Mutating a nanobody against L-threonylcarbamoyladenylate synthase

The target is L-threonylcarbamoyladenylate synthase from an Acholeplasmataceae bacterium.

Target sequence: MEELSLKEFLNLGKKDLKGKVIVFPTDTIYGIGALIDDYDGIKKIFDLKQRPYDRPLANLCFSIEQVKQYVVKIPNSVKEILAVDWPGALTVIFQKKPELELPFNKETVSFRMPLSIVALKILKNFGPLATTSINIHGTKELNDLDSIKEAFGSQIDYIITDKEIFSSVPSTVIDATGEELKVLREGQIKIRA

Starting nanobody, numbered sequentially rather than by an antibody scheme: DVQLVESGGGLVQPGGSLRLSCAASGDIFNLISMGWYRQAPGKQRELVATINIDGSIYYADSVKGRFTISRDNAKNTVYLQMNSLRPEDTAVYYCNALRISGGNQKEEYWGQGTLVTVSS

Modelled complex:
Amino acid sequence: MEELSLKEFLNLGKKDLKGKVIVFPTDTIYGIGALIDDYDGIKKIFDLKQRPYDRPLANLCFSIEQVKQYVVKIPNSVKEILAVDWPGALTVIFQKKPELELPFNKETVSFRMPLSIVALKILKNFGPLATTSINIHGTKELNDLDSIKEAFGSQIDYIITDKEIFSSVPSTVIDATGEELKVLREGQIKIRA
Amino acid sequence: DVQLVESGGGLVQPGGSLRLSCAASGDIFNLISMGWYRQAPGKQRELVATINIDGSIYYADSVKGRFTISRDNAKNTVYLQMNSLRPEDTAVYYCNALRISGGNQKEEYWGQGTLVTVSS
Repeated sequence: MEELSLKEFLNLGKKDLKGKVIVFPTDTIYGIGALIDDYDGIKKIFDLKQRPYDRPLANLCFSIEQVKQYVVKIPNSVKEILAVDWPGALTVIFQKKPELELPFNKETVSFRMPLSIVALKILKNFGPLATTSINIHGTKELNDLDSIKEAFGSQIDYIITDKEIFSSVPSTVIDATGEELKVLREGQIKIRA
Repeated sequence: DVQLVESGGGLVQPGGSLRLSCAASGDIFNLISMGWYRQAPGKQRELVATINIDGSIYYADSVKGRFTISRDNAKNTVYLQMNSLRPEDTAVYYCNALRISGGNQKEEYWGQGTLVTVSS
């Protein structure tokens, strides 16, 4: 396990993240993540959390251009919403490109662009990260570095030590896999009809 | 704080063209998007076009194919080239910018607006 400042972490190459599990601050809490296409890194996160493999992780992204690499299309129904509400507490489920093999994803893939300078710099530099809360599945997440290190330190490869101010903003989740979008969970961001 | 200054509005005949400019100044680091909204009398403000820091662009359906957004990063300025103007394009056009603050809050900034009138 290495504790790095954001600046030190950004000096790494993408190869240094292969098979690695990263703890970093997001806009809401500390997240634990791995490169979106990294089977070994993502499997370590599932195993650490004791999470069912049929419940894929959400992905954090820096931009719509990153998302386009993994999805069949950005439907017209969500283009304005993304232009207005990302970055923010909005998770969008898309149809995954069928030719891509993403760990533990079947036909869909979800993305959120976090409202966090630290997270966005990481995502810009390395690409999307499959990311989730730091807890055993079904238990309360840990959100301080000392507790995280004590509970999971032997299973973490990198910890980003830069501090963030977290926000408890409820996330909106929309399904954009079809012609018309569906609101699966309404949070702070309200979806206009 | 970010300051946005629009220019380029005016009166034009249907089928004509105008080019709007919006210059950003101040704490412009961590700007993540800039764009244009418009508000016609008695209507709600509507999104016209945006350009994100990665170059991705959005156009409202009502202007797609007629309007072009672009930016000059050296001047921190975005442009809206408006062609084939119609009377329904008449509105006050507002420049908008989105910044992430040091506390990870989304901050929106607005210009004062520039009037575009399309009339014979």

Every structure and outcome here reflects a computed prediction of the interface, not a laboratory measurement.

The first variant combines I32V in CDR1, Y58I in CDR2 and I100L in CDR3. At the start, Ile32 rests on target Pro87, Tyr58 on the target's helical Lys79, Glu80 and Ala83, and Ile100 on target Leu115 and Ile117. Relative to the starting design, these mutations are predicted to strongly disfavor complex formation, and they are dropped. No reliable binding pose emerges. Losing the broad aromatic face against the helix is a plausible cause, but it is not isolated.

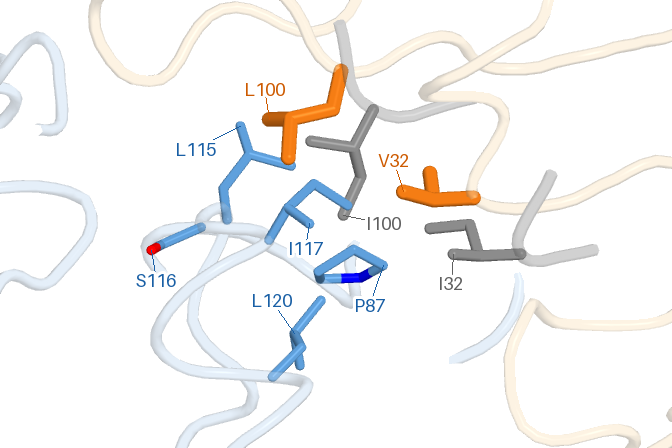
I100L and I32V near target Pro87, Leu115 and Ile117, with old side chains gray, new ones orange and target residues blue. Dashes in these pictures mark polar contacts in a single prediction; some don't hold up in repeat predictions, and the text doesn't count them.

Next come N30I, D54Y and K106W. Binder Asn30 touches target Ile117, while binder Asp54 lies against target Phe62 and hydrogen-bonds to Ser63. Lys106 in CDR3 bonds to the backbone of target Asp85 and Pro87 and contacts Leu115. Once these mutations are introduced, the nanobody becomes a much weaker predicted binder, so the starting design stays. The complex cannot be placed with confidence, perhaps because bulky rings replace hydrogen-bonding side chains.

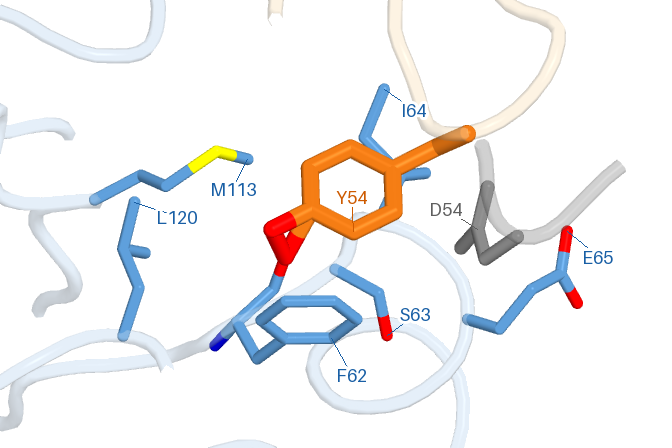
D54Y beside target Phe62, Ser63, Ile64 and Glu65.

S33R in CDR1 and N52R in CDR2 replace residues with no consistent target contact. This variant's predicted affinity is higher than that of the start, and it becomes the working design. Arg33 hydrogen-bonds to the backbone of target Ala83 and Val84 and leans on Val84, while Arg52 bonds to the backbone of target Leu82, Ala83 and Trp86. Carbonyls are often exposed where a helix ends, and long, positively charged donors probably reach those that the shorter residues miss.

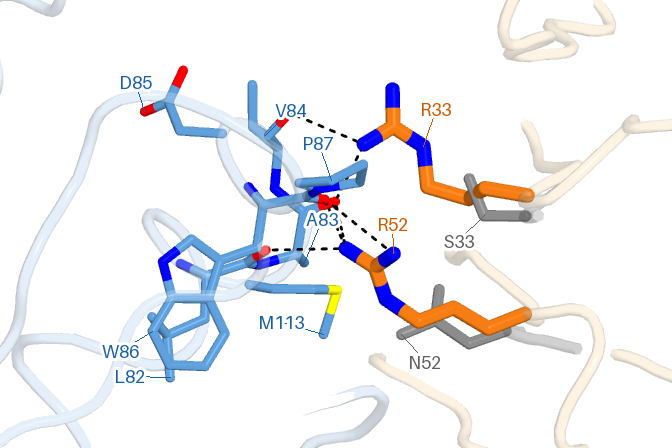
N52R and S33R near target Leu82, Ala83, Val84 and Trp86.

I100Q and Q105Y both fall in CDR3, where Ile100 covers target Leu115 and Ile117, and Gln105 grazes target Leu115. Grafting them onto the working design greatly loosens its predicted grip, and neither is kept. Gln100 still meets target Leu115 through Ile117, and Tyr105 makes only glancing contact. Hydrogen bonds from binder Arg52 to target Ala83 and from binder Asn104 to target Glu164 disappear. A polar amide may be a poor match for this hydrophobic patch.

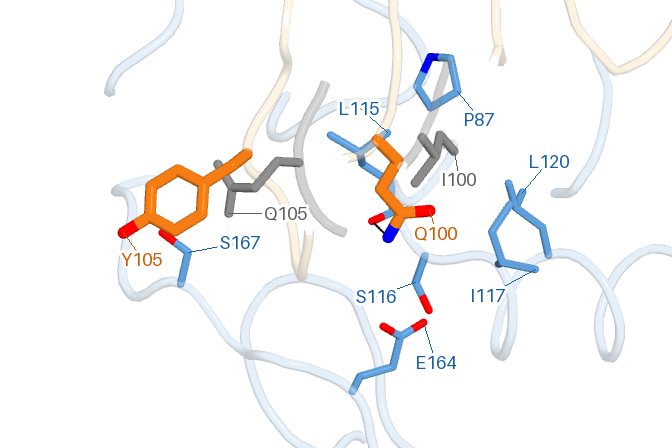
I100Q and Q105Y with target Leu115, Ser116, Ile117 and Ser167.

Another variant carries D54Q, N104D and K106S. Asp54 touches target Phe62, Asn104 hydrogen-bonds to target Glu164 and the Ile117 backbone, and Lys106 holds the backbone of target Asp85 and Pro87. Relative to the working design, the set is predicted to heavily disfavor binding and is discarded. With no dependable pose, any reason is tentative: Asp104 could repel target Glu164, and serine probably cannot reach lysine's partners.

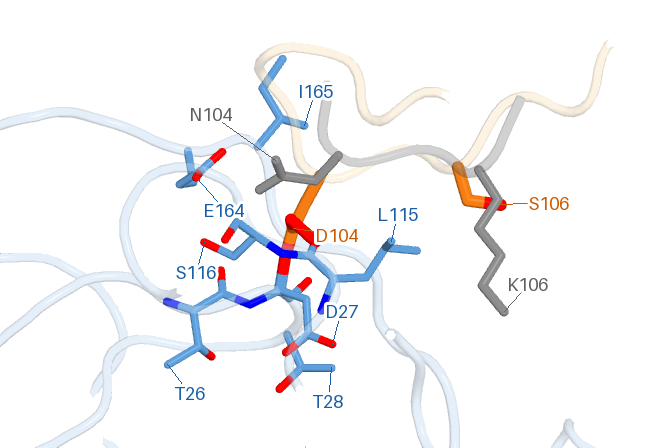
N104D and K106S near target Asp27, Leu115 and Glu164.

D54S, I100M and N104H alter the residues facing target Phe62, the Leu115 and Ile117 patch, and Glu164, respectively. With them in place, the nanobody is expected to bind more weakly, and the working design stands. Ser54 keeps target Phe62, Met100 extends to target Leu120, and His104 turns toward target Asp27, Phe166 and Ser167, bonding to the Ile165 backbone. These contacts apparently fail to repay the lost hydrogen bonds, including those of binder Asn104 and those to target Ala83 and Asp85.

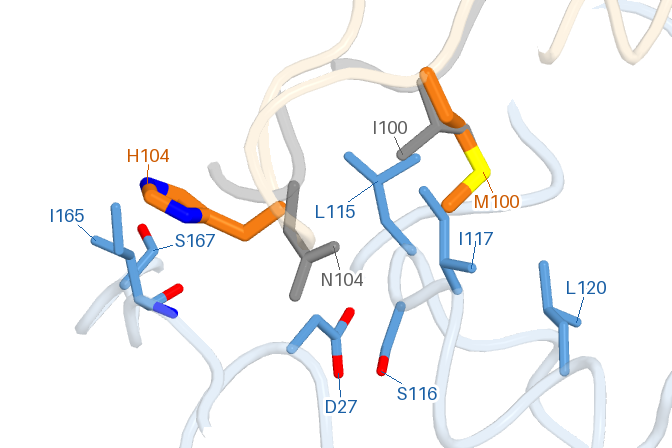
N104H and I100M among target Asp27, Leu115, Leu120 and Ile165.

R33S, R52Q and N104P replace both arginines at the target's helix end, along with the asparagine bonded to target Glu164. The variant's computed affinity is lower than that of the working design, and it is set aside. Ser33 has no lasting contact, and Gln52 and Pro104 only brush the target. New bonds to the backbone of target Glu65 and Val84 form elsewhere but seem insufficient to compensate.

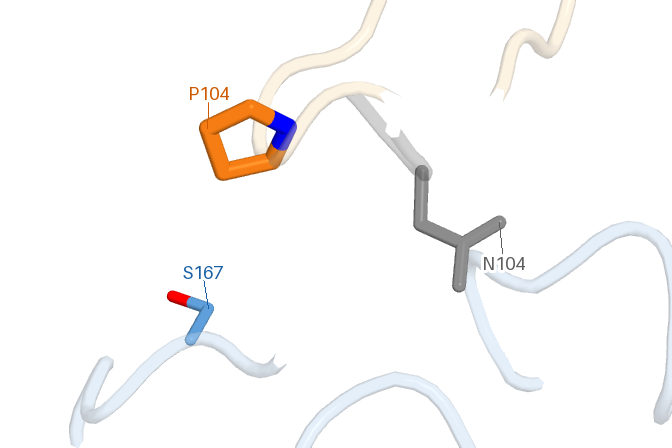
N104P near target Ser167, with the old binder laid onto the new pose.

R52Y and I53F are neighbors in CDR2. Arg52 bonds to the backbone of target Leu82, Ala83 and Trp86, and Ile53 just reaches target Phe62. Adding the pair loosens the modelled grip, so it is not carried forward. Tyr52 preserves the bonds to target Leu82 and Trp86 and contacts Met113, while Phe53 finds no stable partner. Losing positive charge at the helix end may contribute.

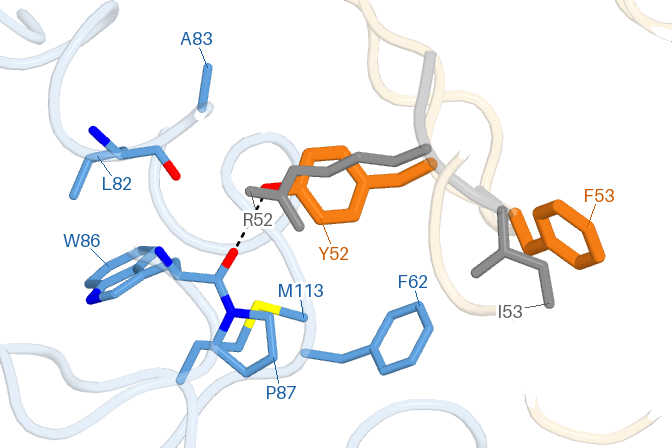
R52Y and I53F with target Phe62, Leu82, Trp86 and Met113.

R33L and N104I change the arginine bonded to target Ala83 and Val84 and the asparagine bonded to target Ile117 and Glu164. The prediction is that they sharply disfavor complex formation, and both are dropped. Leu33 only skims target Ala83, and Ile104 settles against target Ile165, Phe166 and Ser167. Neither side chain can donate a hydrogen bond, which likely explains the decline.

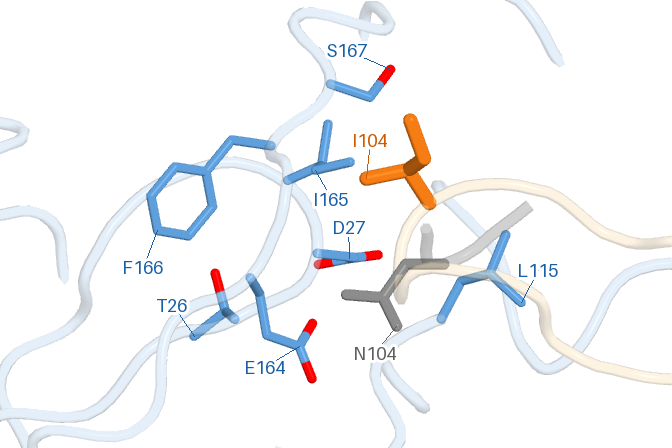
N104I beside target Glu164, Ile165, Phe166 and Ser167.

D54R and L98S follow. Asp54 lies against target Phe62, and Leu98 in CDR3 lightly touches target Pro87. Once they are introduced, predicted binding becomes far weaker, and the working design is retained. Arg54 keeps target Phe62 but sits close to target Lys124, suggesting charge repulsion. Ser98 makes no persistent contact, and binder Arg52 loses its bond to target Ala83.

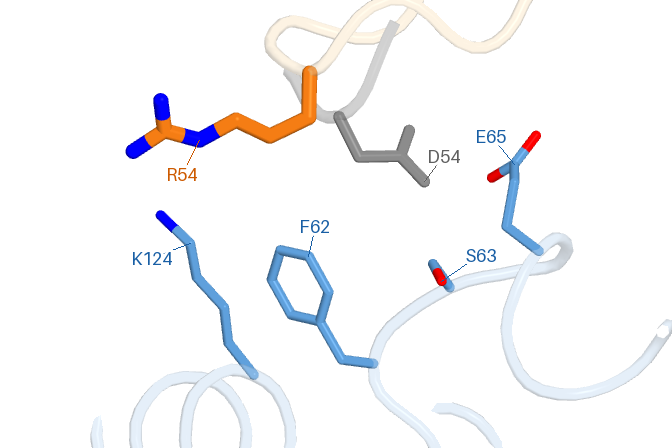
D54R near target Phe62, Ser63, Glu65 and Lys124.

I53H and L98P replace residues in marginal contact with target Phe62 and Pro87, respectively. The variant's predicted affinity is higher, and it becomes the working design. The pose shifts, with His53 bonding to the backbone of target Phe62 and nestling among Phe62, Pro87, Met113 and Leu120. Pro98 meets target Leu115, and binder Leu47 and Thr50 gain target Glu80 and Ala83, although both arginines lose their bonds to Ala83. Histidine may suit this pocket by combining a compact ring with a hydrogen bond, while proline may reshape CDR3.

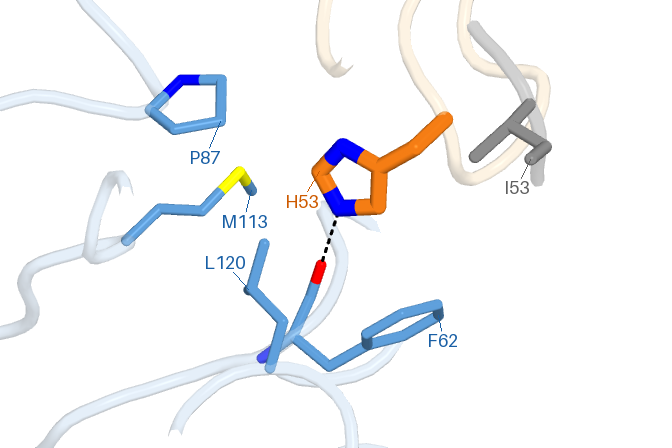
I53H among target Phe62, Pro87, Met113 and Leu120.

H53I and K106H change that histidine and the lysine that now forms a salt bridge with target Asp85. Grafted onto the working design, they loosen its computed grip and are not kept. Ile53 touches only target Phe62, and His106 scarcely reaches target Gln188. The emptier pocket and the missing salt bridge could each be responsible.

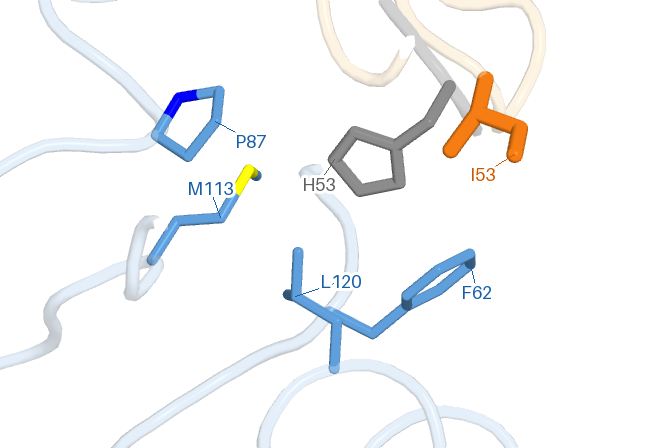
H53I with target Phe62, Pro87, Met113 and Leu120.

R33H comes with G103R. Arg33 rests on target Val84 and bonds to its backbone, while Gly103 in CDR3 grazes target Ser167 through Val169. Relative to the working design, the pair is predicted to leave complex formation essentially unaffected, and it is not adopted. His33 bonds to the backbone of target Ala83 and contacts Val84 and Pro87, so it may stand in for arginine. Arg103 makes only faint contact.

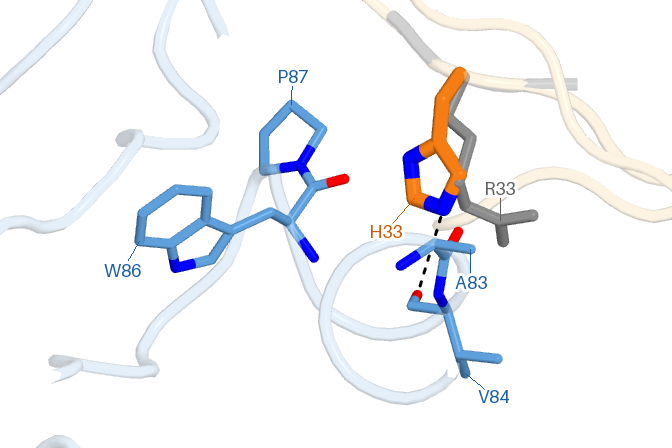
R33H beside target Ala83, Val84, Trp86 and Pro87.

R52V and H53F return to CDR2. Arg52 contacts target Ile64, Trp86 and Met113 and bonds to the Leu82 and Trp86 backbone, while His53 occupies the pocket by target Phe62. With these mutations, the nanobody becomes a far weaker binder in the prediction, and they are discarded. The pose moves, leaving Val52 against target Ala83 and Phe53 without a consistent partner. Nonpolar side chains cannot reproduce the bonds to the target backbone, which probably held this loop in place.

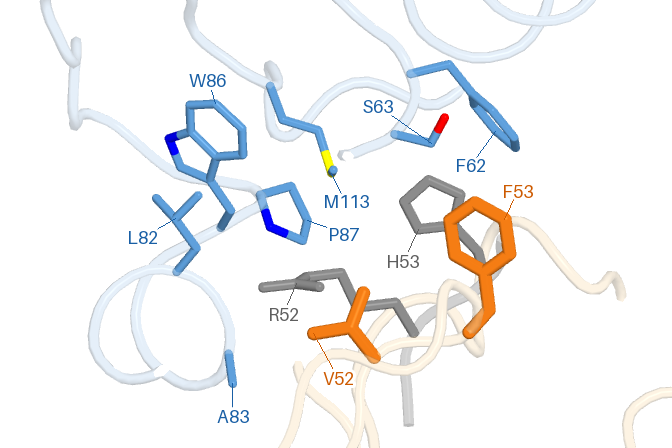
R52V and H53F near target Phe62, Leu82, Ala83 and Trp86.

N30S changes a CDR1 residue now without regular target contact, and S56T a CDR2 residue lying on target Ile64. The variant's expected affinity is about the same, so the working design stays. Ser30 remains unengaged and Thr56 keeps target Ile64, consistent with conservative changes being tolerated here.

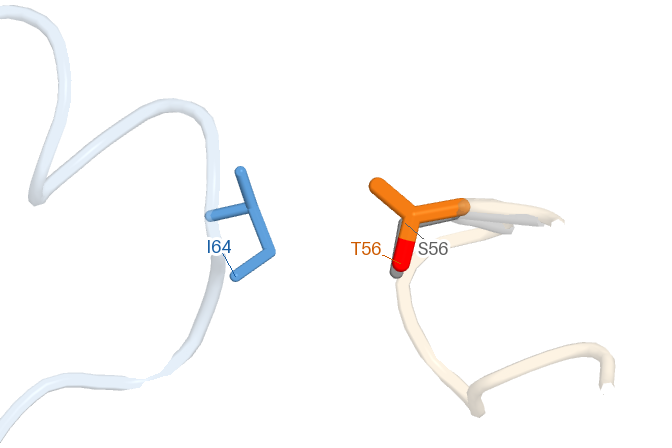
S56T next to target Ile64.

I32L, Q105E and K106R are tried together. Ile32 contacts target Pro87, Leu115, Ile117 and Leu120, Gln105 brushes target Val169 and Gln188, and Lys106 pairs with target Asp85. Grafting them onto the working design improves its predicted grip, and they are kept. Arg106 bonds to the backbone of target Val84 and Pro87 and lies against Asp85 and Ile189. Leu32 retains only target Leu115, binder Ile100 regains target Ile117, and Glu105 stays peripheral. Arginine's broad donor group is a plausible source of the gain, though no variant separates these mutations.

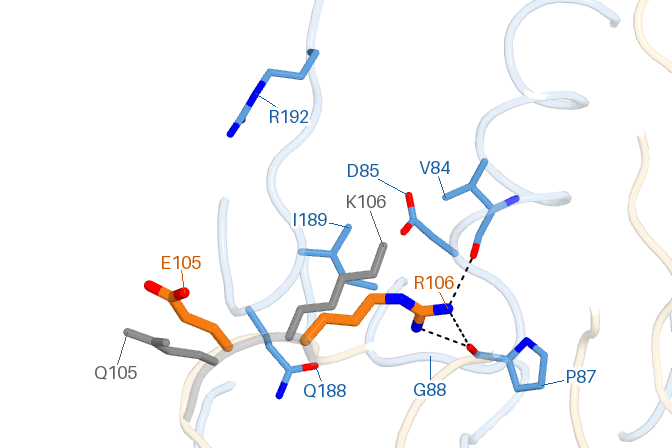
K106R and Q105E with target Val84, Asp85, Pro87, Gln188 and Ile189.

The best design overall carries I32L, S33R, N52R, I53H, L98P, Q105E and K106R. It is predicted to bind far better than the start, with a confidently modelled interface.

Final sequence: DVQLVESGGGLVQPGGSLRLSCAASGDIFNLLRMGWYRQAPGKQRELVATIRHDGSIYYADSVKGRFTISRDNAKNTVYLQMNSLRPEDTAVYYCNAPRISGGNEREEYWGQGTLVTVSS

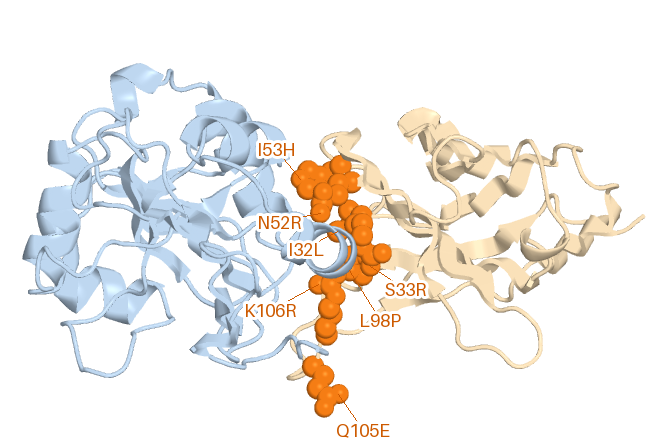
The final complex, with the target pale blue, the binder pale orange and side chains that differ from the start as orange spheres.

The predictions favor a binder that donates hydrogen bonds to the target backbone from Leu82 to Pro87, where a helix gives way to a loop. Arginines at binder positions 33, 52 and 106 do this, and histidine appears tolerable at 33. At binder position 53 they favor histidine, which both fills the pocket and bonds to target Phe62. Around these, the favored design keeps Tyr58 on the target helix and places nonpolar Leu32, Pro98 and Ile100 on the patch around target Leu115.

The predictions argue against short or purely nonpolar residues at binder positions 33 and 52, phenylalanine at 53, glutamine at 100, a positive charge at 54 near target Lys124, and tryptophan, serine or histidine at 106. Every variant replacing binder Asp54, Ile100 or Asn104 fares worse, which favors leaving them alone. Since all mutations come in combinations, each single-position preference remains an inference.